# Side-chain substitutions in a minibinder against 3-dehydroquinate dehydratase

The target is 3-dehydroquinate dehydratase.

Target sequence: MTAPTTAPIPILFLNGPNANLYGLDPSGTYGSESFPALQARCERHAESIGVALDFRQSNHEGVLVDWIQEGRGTKAGLVINAAGLTYSSVPILDALLAFPGPIIETHMSNIWKREPFRHHSYVSRAATGVIAGLGGLGYALAITAVATLVREGGK

Starting binder sequence: GAEIETEYIVKVDGYERAVQQLLPTEENPAGFQVEPVGEFDDNLPEELKDRILAALEETLIKLIREHR

This is the structural model for those sequences.
């Protein structure tokens, strides 16, 4: 049971292409935790810190754009792992730039130690901060980061 | 690559890992960027991971407050 002075902070957490496949190769880049297990960890963490988490995944750029737009006026903050779209999507970037609250970018792997084409994030142009390479703990940290920013009036 | 602004050592029950904050760049202009130094092992007991998370959260909150 949370004890905030008001209702839980509504946070949208978006996952891009192929995130639903996490954990299928336990020895791979994204570790052994399945996407449903990751979602459950994030939901438990969110509840413990007074966040109402809305956790979604899509392989489709336009769906992610629509969800970011839906969050305008309904969500206080946003966490996004745009996955492969991180490095190429102007449509996602433009949607994020129109989102009024703080945005935290996150990645399961440390993108800066992977291929050079992963070193240039479009999302980071809209994000207040980036947390990468900490796997599922990084997801939990990103929720804490965006909640802290919302509570302290940052963007 | 990006330059390191600060390195934080996380120590919990003999487990020790470094996490570092990177300076923003033209290509990655977000105000803060957090990554592990080296590989981050997610094959740890859940209780240890919870305590590592708490330690990382403390550091992250300070970072957010200092760079606002």
């Amino acid at each position: 049971m949370t004890a905030p002075t008001t209702a839980p902070i509504p946070i949208l957490f978006l996952n891009g292409p192929n995130a639903n496949l996490y954990g299928l190769d336990p020895s791979g880049t994204y570790g052994s935790e399945s996407f449903p297990a990751l979602q459950a960890r994030c939901e438990r963490h969110a509840e413990s810190i007074g966040v109402a988490l809305d956790f979604r995944q899509s392989n489709h750029e336009g769906v992610l754009v629509d969800w970011i737009q839906e969050g305008r006026g309904t969500k206080a903050g946003l966490v996004i792992n745009a996955a492969g779209l991180t490095y190429s999507s102007v449509p996602i970037l433009d949607a994020l730039l129109a989102f009024p609250g703080p945005i935290i970018e996150t990645h399961m792997s440390n993108i800066w130690k992977r291929e050079p084409f992963r070193h240039h994030s479009y999302v980071s142009r809209a994000a207040t901060g980036v947390i990468a390479g900490l796997g599922g703990l990084g997801y939990a940290l990103a929720i804490t980061a965006v909640a802290t920013l919302v509570r302290e009036g940052g963007k | 690559g990006a330059e390191i602004e600060t390195e934080y050592i996380v120590k919990v029950d003999g487990y020790e890992r470094a996490v570092q904050q990177l300076l923003p760049t033209e290509e990655n202009p977000a105000g803060f960027q957090v990554e592990p130094v080296g590989e981050f092992d997610d094959n740890l007991p859940e209780e240890l991971k919870d305590r590592i998370l708490a330690a990382l959260e403390e550091t992250l909150i300070k970072l957010i407050r200092e760079h606002r």

All structures here, and every judgment that a change strengthens, weakens or maintains binding, come from computation rather than measurement.

## 1. A30N+L53V

The mutant A30N+L53V is predicted to bind about as well as the starting binder, which remains the working design. In a binder loop, Ala30 rests against target Ser124 and Gly129 and shares a backbone hydrogen bond with Ser124; Asn30 only grazes target Thr128. In the binder's helix, shortening Leu53 to valine trades contact with target Ala140 and Leu141 for contact with Leu137. The contacts do not explain why the losses are tolerated.

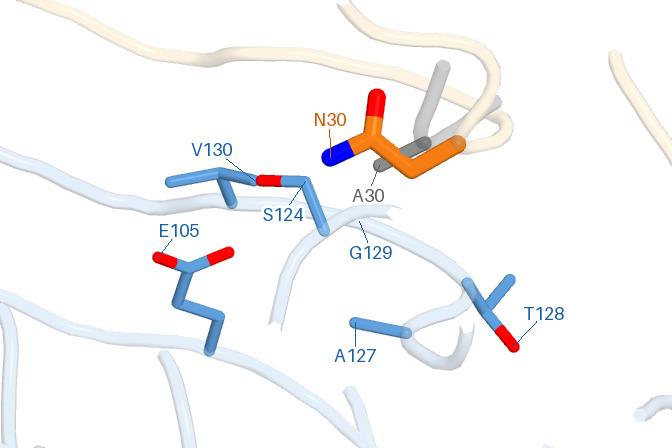
A30N near target Ser124, Thr128 and Gly129, with the old side chain in gray, the new one in orange and target residues in blue. These views use one predicted model apiece and draw its polar contacts as dashes; the text follows the consensus of the predictions, so the two can differ.

## 2. P36V

Predicted affinity falls with P36V, and the substitution is dropped. Pro36, in the binder's third strand, lies against target Gly133 and Leu134, whereas valine reaches only Leu134. Elsewhere, binder Glu46 loses its salt bridge to target Arg41, while binder Asp42 gains hydrogen bonding to target Ser32. Proline's compact ring and restricted backbone may fit this target loop better than a branched side chain does.

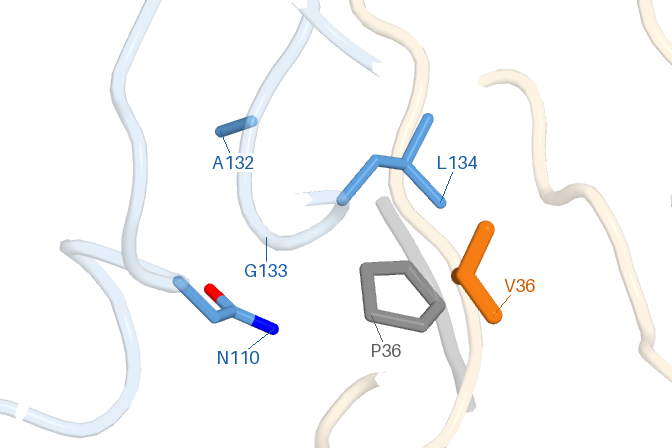
P36V beside target Ala132, Gly133 and Leu134.

## 3. F32V

F32V is expected to hurt binding greatly and is not kept. Phe32, in the binder's third strand, contacts target Ile104, Thr128 and Gly129, and its backbone hydrogen-bonds to those of target Thr128 and Val130. Valine retains only the bond to Val130, and neighboring binder residues Ala30 and Gly31 lose their backbone bonds to the target as well. Although valine generally suits strands, the large aromatic ring appears to seat this one so that the backbones can pair.

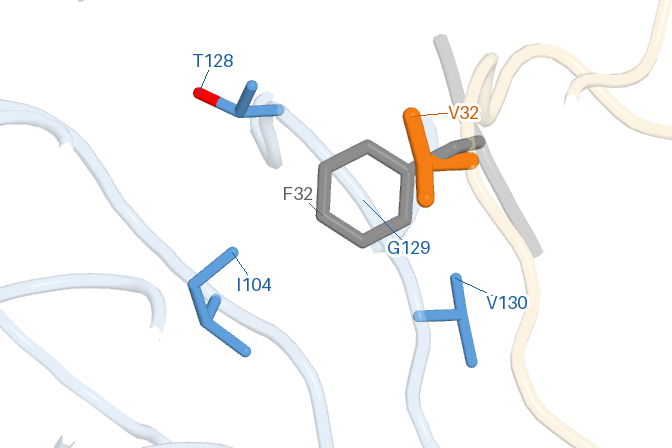
F32V with target Ile104, Thr128, Gly129 and Val130.

## 4. I64Q

By the model, I64Q is less likely to bind, so the working design keeps Ile64. This residue sits late in the binder's helix, against Ala145, Thr148 and Leu149 of a target helix. Glutamine still touches Leu149 and hydrogen-bonds to the Ala145 backbone, but gives up the rest of that packing. The new bond probably does not repay the cost of placing a polar amide on a largely nonpolar patch.

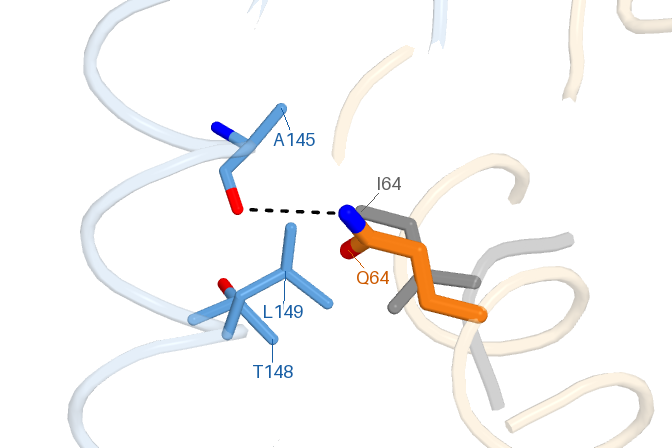
I64Q facing target Ala145, Thr148 and Leu149.

## 5. I64L

The mutant I64L is predicted to bind far worse and is discarded. Where binder Ile64 meets target Ala145, Thr148 and Leu149, no contacts can be assigned to leucine, because the model cannot place this mutant reliably. Leucine matches isoleucine in size and is similarly hydrophobic, but branches one carbon farther from the backbone. Together with the glutamine result, this suggests that the site is sensitive to shape.

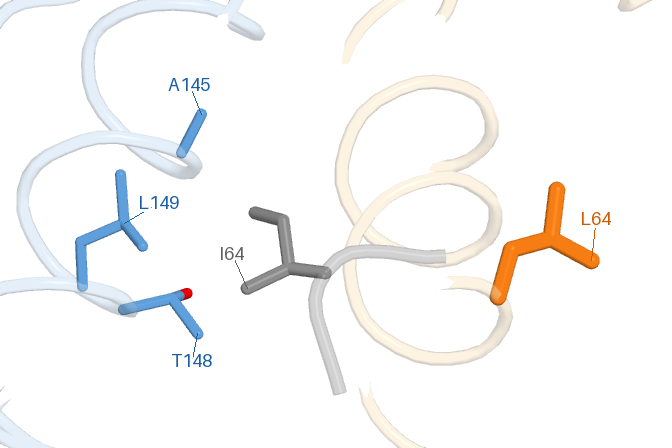
I64L, overlaid on the working design's pose, near target Ala145, Thr148 and Leu149.

## 6. V34L+L60Q

With V34L+L60Q, predicted affinity falls sharply, and neither substitution is retained. Val34, in the binder's third strand, pairs its backbone with target Val130 and Ala132 and rests its side chain on Ile131. From the binder's helix, Leu60 touches that same Ile131 along with target Leu141 and Ala145. The mutant yields no dependable structure of the complex. Leucine may crowd this hydrophobic cluster, or glutamine may be too polar for it, but their effects cannot be separated.

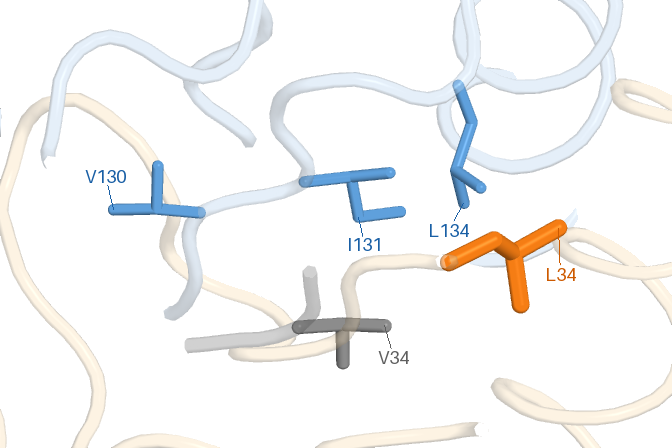
V34L, overlaid on the working design's pose, with target Val130, Ile131 and Leu134.

## 7. E46Y+K49Y

E46Y+K49Y leaves predicted binding about the same, and the working design stands. Early in the binder's helix, Glu46 forms a salt bridge with target Arg41, while Lys49 touches target Leu137 and brings a like charge near that arginine. In the mutant, Tyr46 finds no lasting partner and Tyr49 lies against both target residues. New packing and relief of repulsion may offset the lost salt bridge.

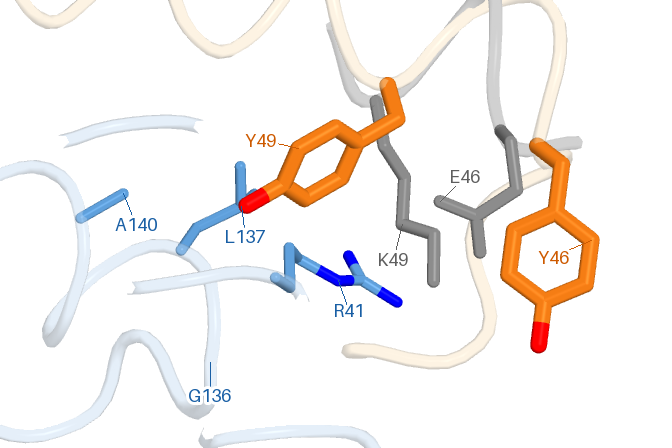
E46Y+K49Y near target Arg41, Leu137 and Ala140.

## 8. K49L

K49L is expected neither to help nor to hurt, and is not adopted. Leucine preserves the binder helix's contact with target Leu137 and removes the positive charge near target Arg41, but the salt bridge from binder Glu46 disappears too. Lysine, tyrosine and leucine all reach Leu137, so the position seems to accept varied side chains that offer some nonpolar surface.

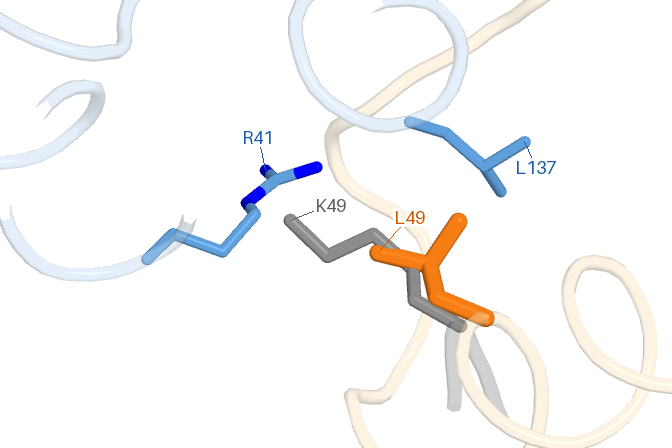
K49L beside target Arg41 and Leu137.

## 9. E35H

The mutant E35H is predicted to bind better and becomes the working design. Glu35, in the binder's third strand, lies against target Asn110 and Trp112 and hydrogen-bonds to Asn110. Histidine touches both without that bond. Binder Asn28 takes over from Gln33 in contacting target Trp112, and binder Asp42 gains a hydrogen bond to the backbone of target Ser32. A largely neutral side chain may be easier to bury beside the tryptophan than a carboxylate, which holds water tightly.

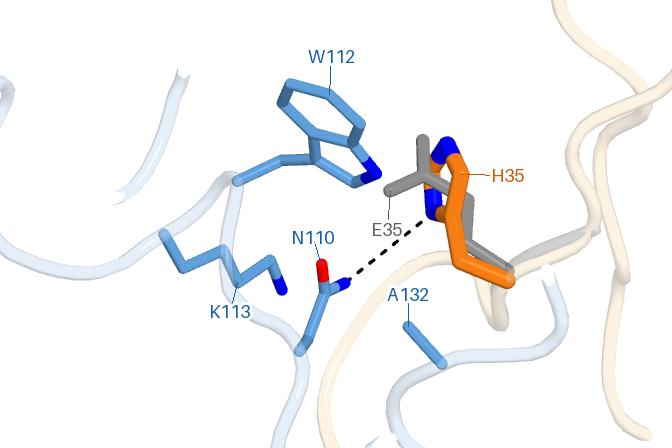
E35H with target Asn110, Trp112 and Lys113.

## 10. N28Y+Q33R

Predicted affinity rises sharply with N28Y+Q33R, and both substitutions join His35 in the working design. In the binder's loop, Asn28 touches target Trp112 and hydrogen-bonds to the backbone at target His119 and Ser121. Tyrosine keeps the Ser121 bond and lies against target Ser124 and Arg125. In the binder's third strand, Gln33 contacts target Val130, whereas Arg33 contacts Trp112.

The surroundings shift as well. Binder Glu27 leaves target His120 for a salt bridge with Arg125, binder Arg17 reaches target Leu134, and binder Leu22 loses touch with target Trp112. Each substitution brings an arginine and an aromatic ring together, often a favorable pairing, but neither can be credited alone.

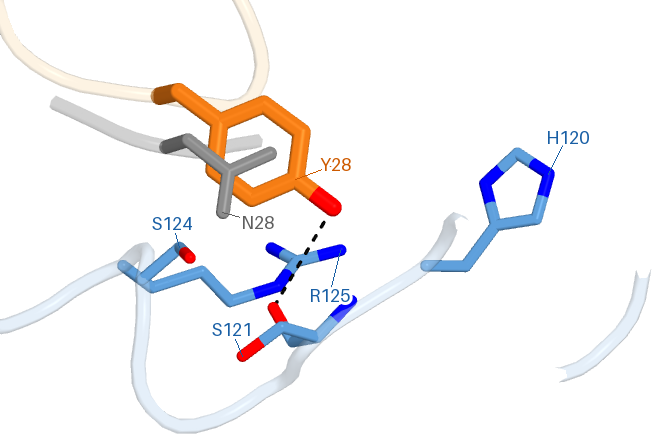
N28Y, with the previous binder overlaid on the new pose, near target His120, Ser121, Ser124 and Arg125.

## 11. G31I+H35M

By the model, G31I+H35M is about as likely to bind as the working design, which is unchanged. Both positions lie in the binder's third strand. Gly31 by now only brushes target Thr128, whereas Ile31 forms a backbone hydrogen bond with it; binder Phe32, however, loses its own bond and packing there. Met35 touches target Trp112 as histidine does. The contacts seem to be redistributed with little net effect.

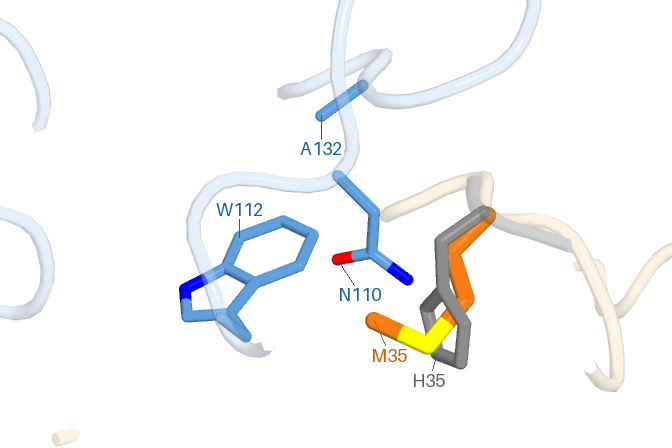
H35M near target Asn110, Trp112 and Ala132.

## 12. E27D

Predicted affinity holds steady with E27D, and Glu27 stays. From this binder loop position, either acid lies against target Arg125 and forms a salt bridge with it. The pairing appears to tolerate a side chain shorter by one methylene group.

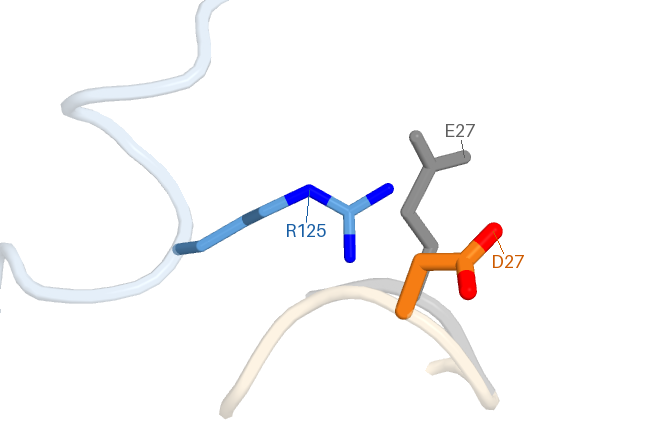
E27D beside target Arg125.

## 13. H35M

On its own, H35M makes no appreciable difference to predicted binding and is not carried forward. Methionine maintains the binder strand's contact with target Trp112, and binder Pro36 gains a contact with target Asn110. An aromatic ring thus seems unnecessary here, consistent with the idea that histidine's advantage over glutamate comes from removing the negative charge.

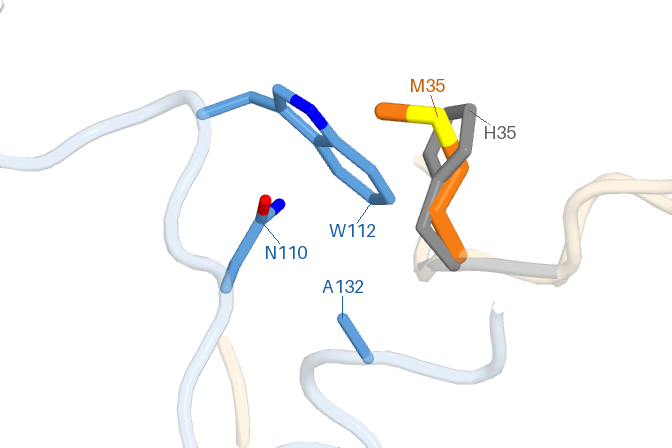
H35M with target Asn110, Trp112 and Ala132.

## 14. P29Q+R65N

P29Q+R65N is expected to hurt binding, and the pair is set aside. Pro29, in the binder's loop, rests on target Arg125, while glutamine only skims target Ser124, Arg125 and Ala127. Near the end of the binder's helix, Arg65 lies along target Glu152 in a salt bridge; the shorter, neutral asparagine hardly reaches Glu152 or Thr148. Binder Tyr28 and Arg68 also lose hydrogen bonds to the target backbone. A looser loop, the missing charge pair or both could be responsible.

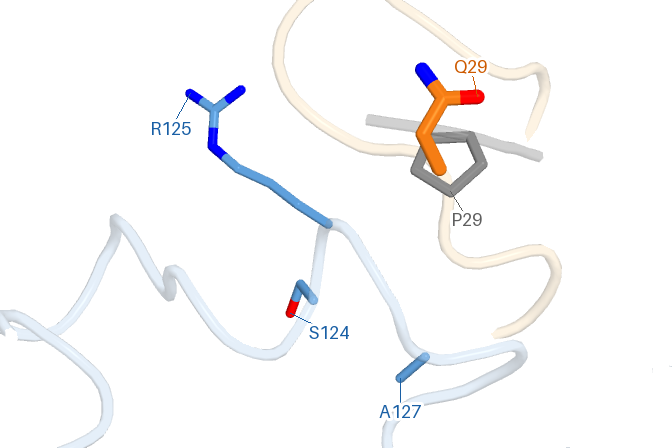
P29Q near target Ser124, Arg125 and Ala127.

## 15. A30I

The mutant A30I is predicted to bind worse, so Ala30 is retained. In the working design, this loop alanine makes only glancing contact with target Thr128. Isoleucine touches target Ser124, Ala127, Gly129 and Val130 and adds a backbone hydrogen bond with Ala127. Meanwhile, binder Tyr28 loses its bond to target Ser121, and binder Phe32 its bond and packing at target Thr128. The added bulk may displace its neighbors, although G31I+H35M tolerates the same losses, so the contacts are not a full explanation.

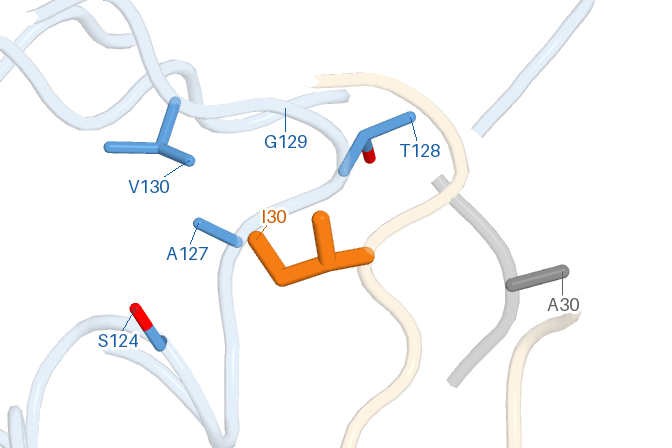
A30I, with the previous binder overlaid on the new pose, among target Ser124, Ala127, Thr128, Gly129 and Val130.

## 16. L53F+L56I

Predicted affinity falls steeply with L53F+L56I, and the mutant is rejected. In the binder's helix, Leu53 contacts target Leu137, Ala140 and Leu141, and Leu56 also touches Leu141. The replacements keep these partners, and Phe53 adds target His45. Yet binder Val34 loses contact with target Leu141, and binder Tyr28 and Asp42 lose hydrogen bonds to the target backbone. The larger ring or the altered branching may shift how the binder sits, though neither substitution is tested alone.

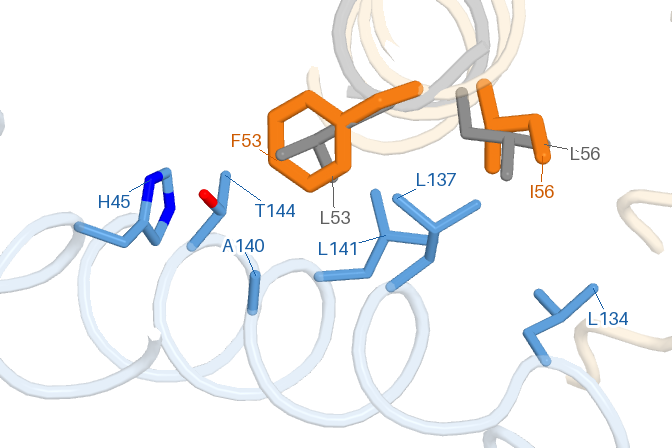
L53F+L56I facing target His45, Leu137, Ala140 and Leu141.

## The final design and what the target favors

The best design overall is N28Y+Q33R+E35H, which is predicted to bind far better than the starting binder.

Final sequence: GAEIETEYIVKVDGYERAVQQLLPTEEYPAGFRVHPVGEFDDNLPEELKDRILAALEETLIKLIREHR

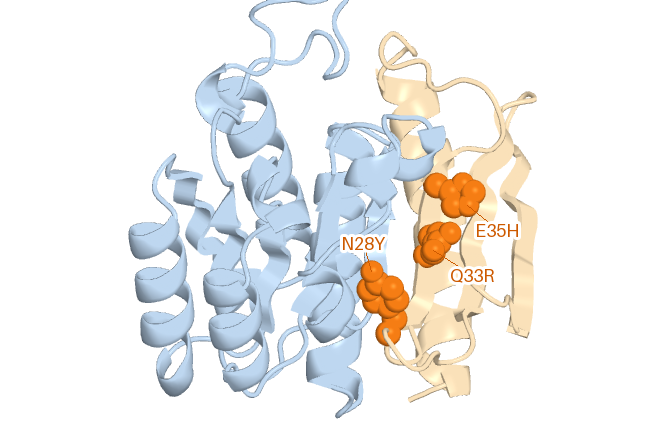
The whole final complex, with the target in pale blue, the binder in pale orange and the side chains that differ from the start as orange spheres.

The predictions favor a binder strand that pairs with the target backbone at Thr128, Val130 and Ala132, with a large aromatic side chain at binder position 32 and proline at 36. Beside it, binder Val34, Leu53, Leu56, Leu60 and Ile64 cover the nonpolar surface around target Ile131, Leu141 and Ala145. Isoleucine is preferred at 64; the evidence for the others comes from paired substitutions.

Around target Trp112 and Arg125, the model favors histidine or methionine over glutamate at binder position 35, and tyrosine at 28 together with arginine at 33. Either acid serves at binder position 27, and positions 46 and 49 are comparatively permissive.

In the binder, the predictions argue against shrinking Phe32, placing a bulky branched residue at 30, replacing Pro29 and Arg65 together with amides, and adding polarity or bulk to the hydrophobic cluster. On this surface, even a change of branching can be costly, and extra contacts need not raise predicted affinity.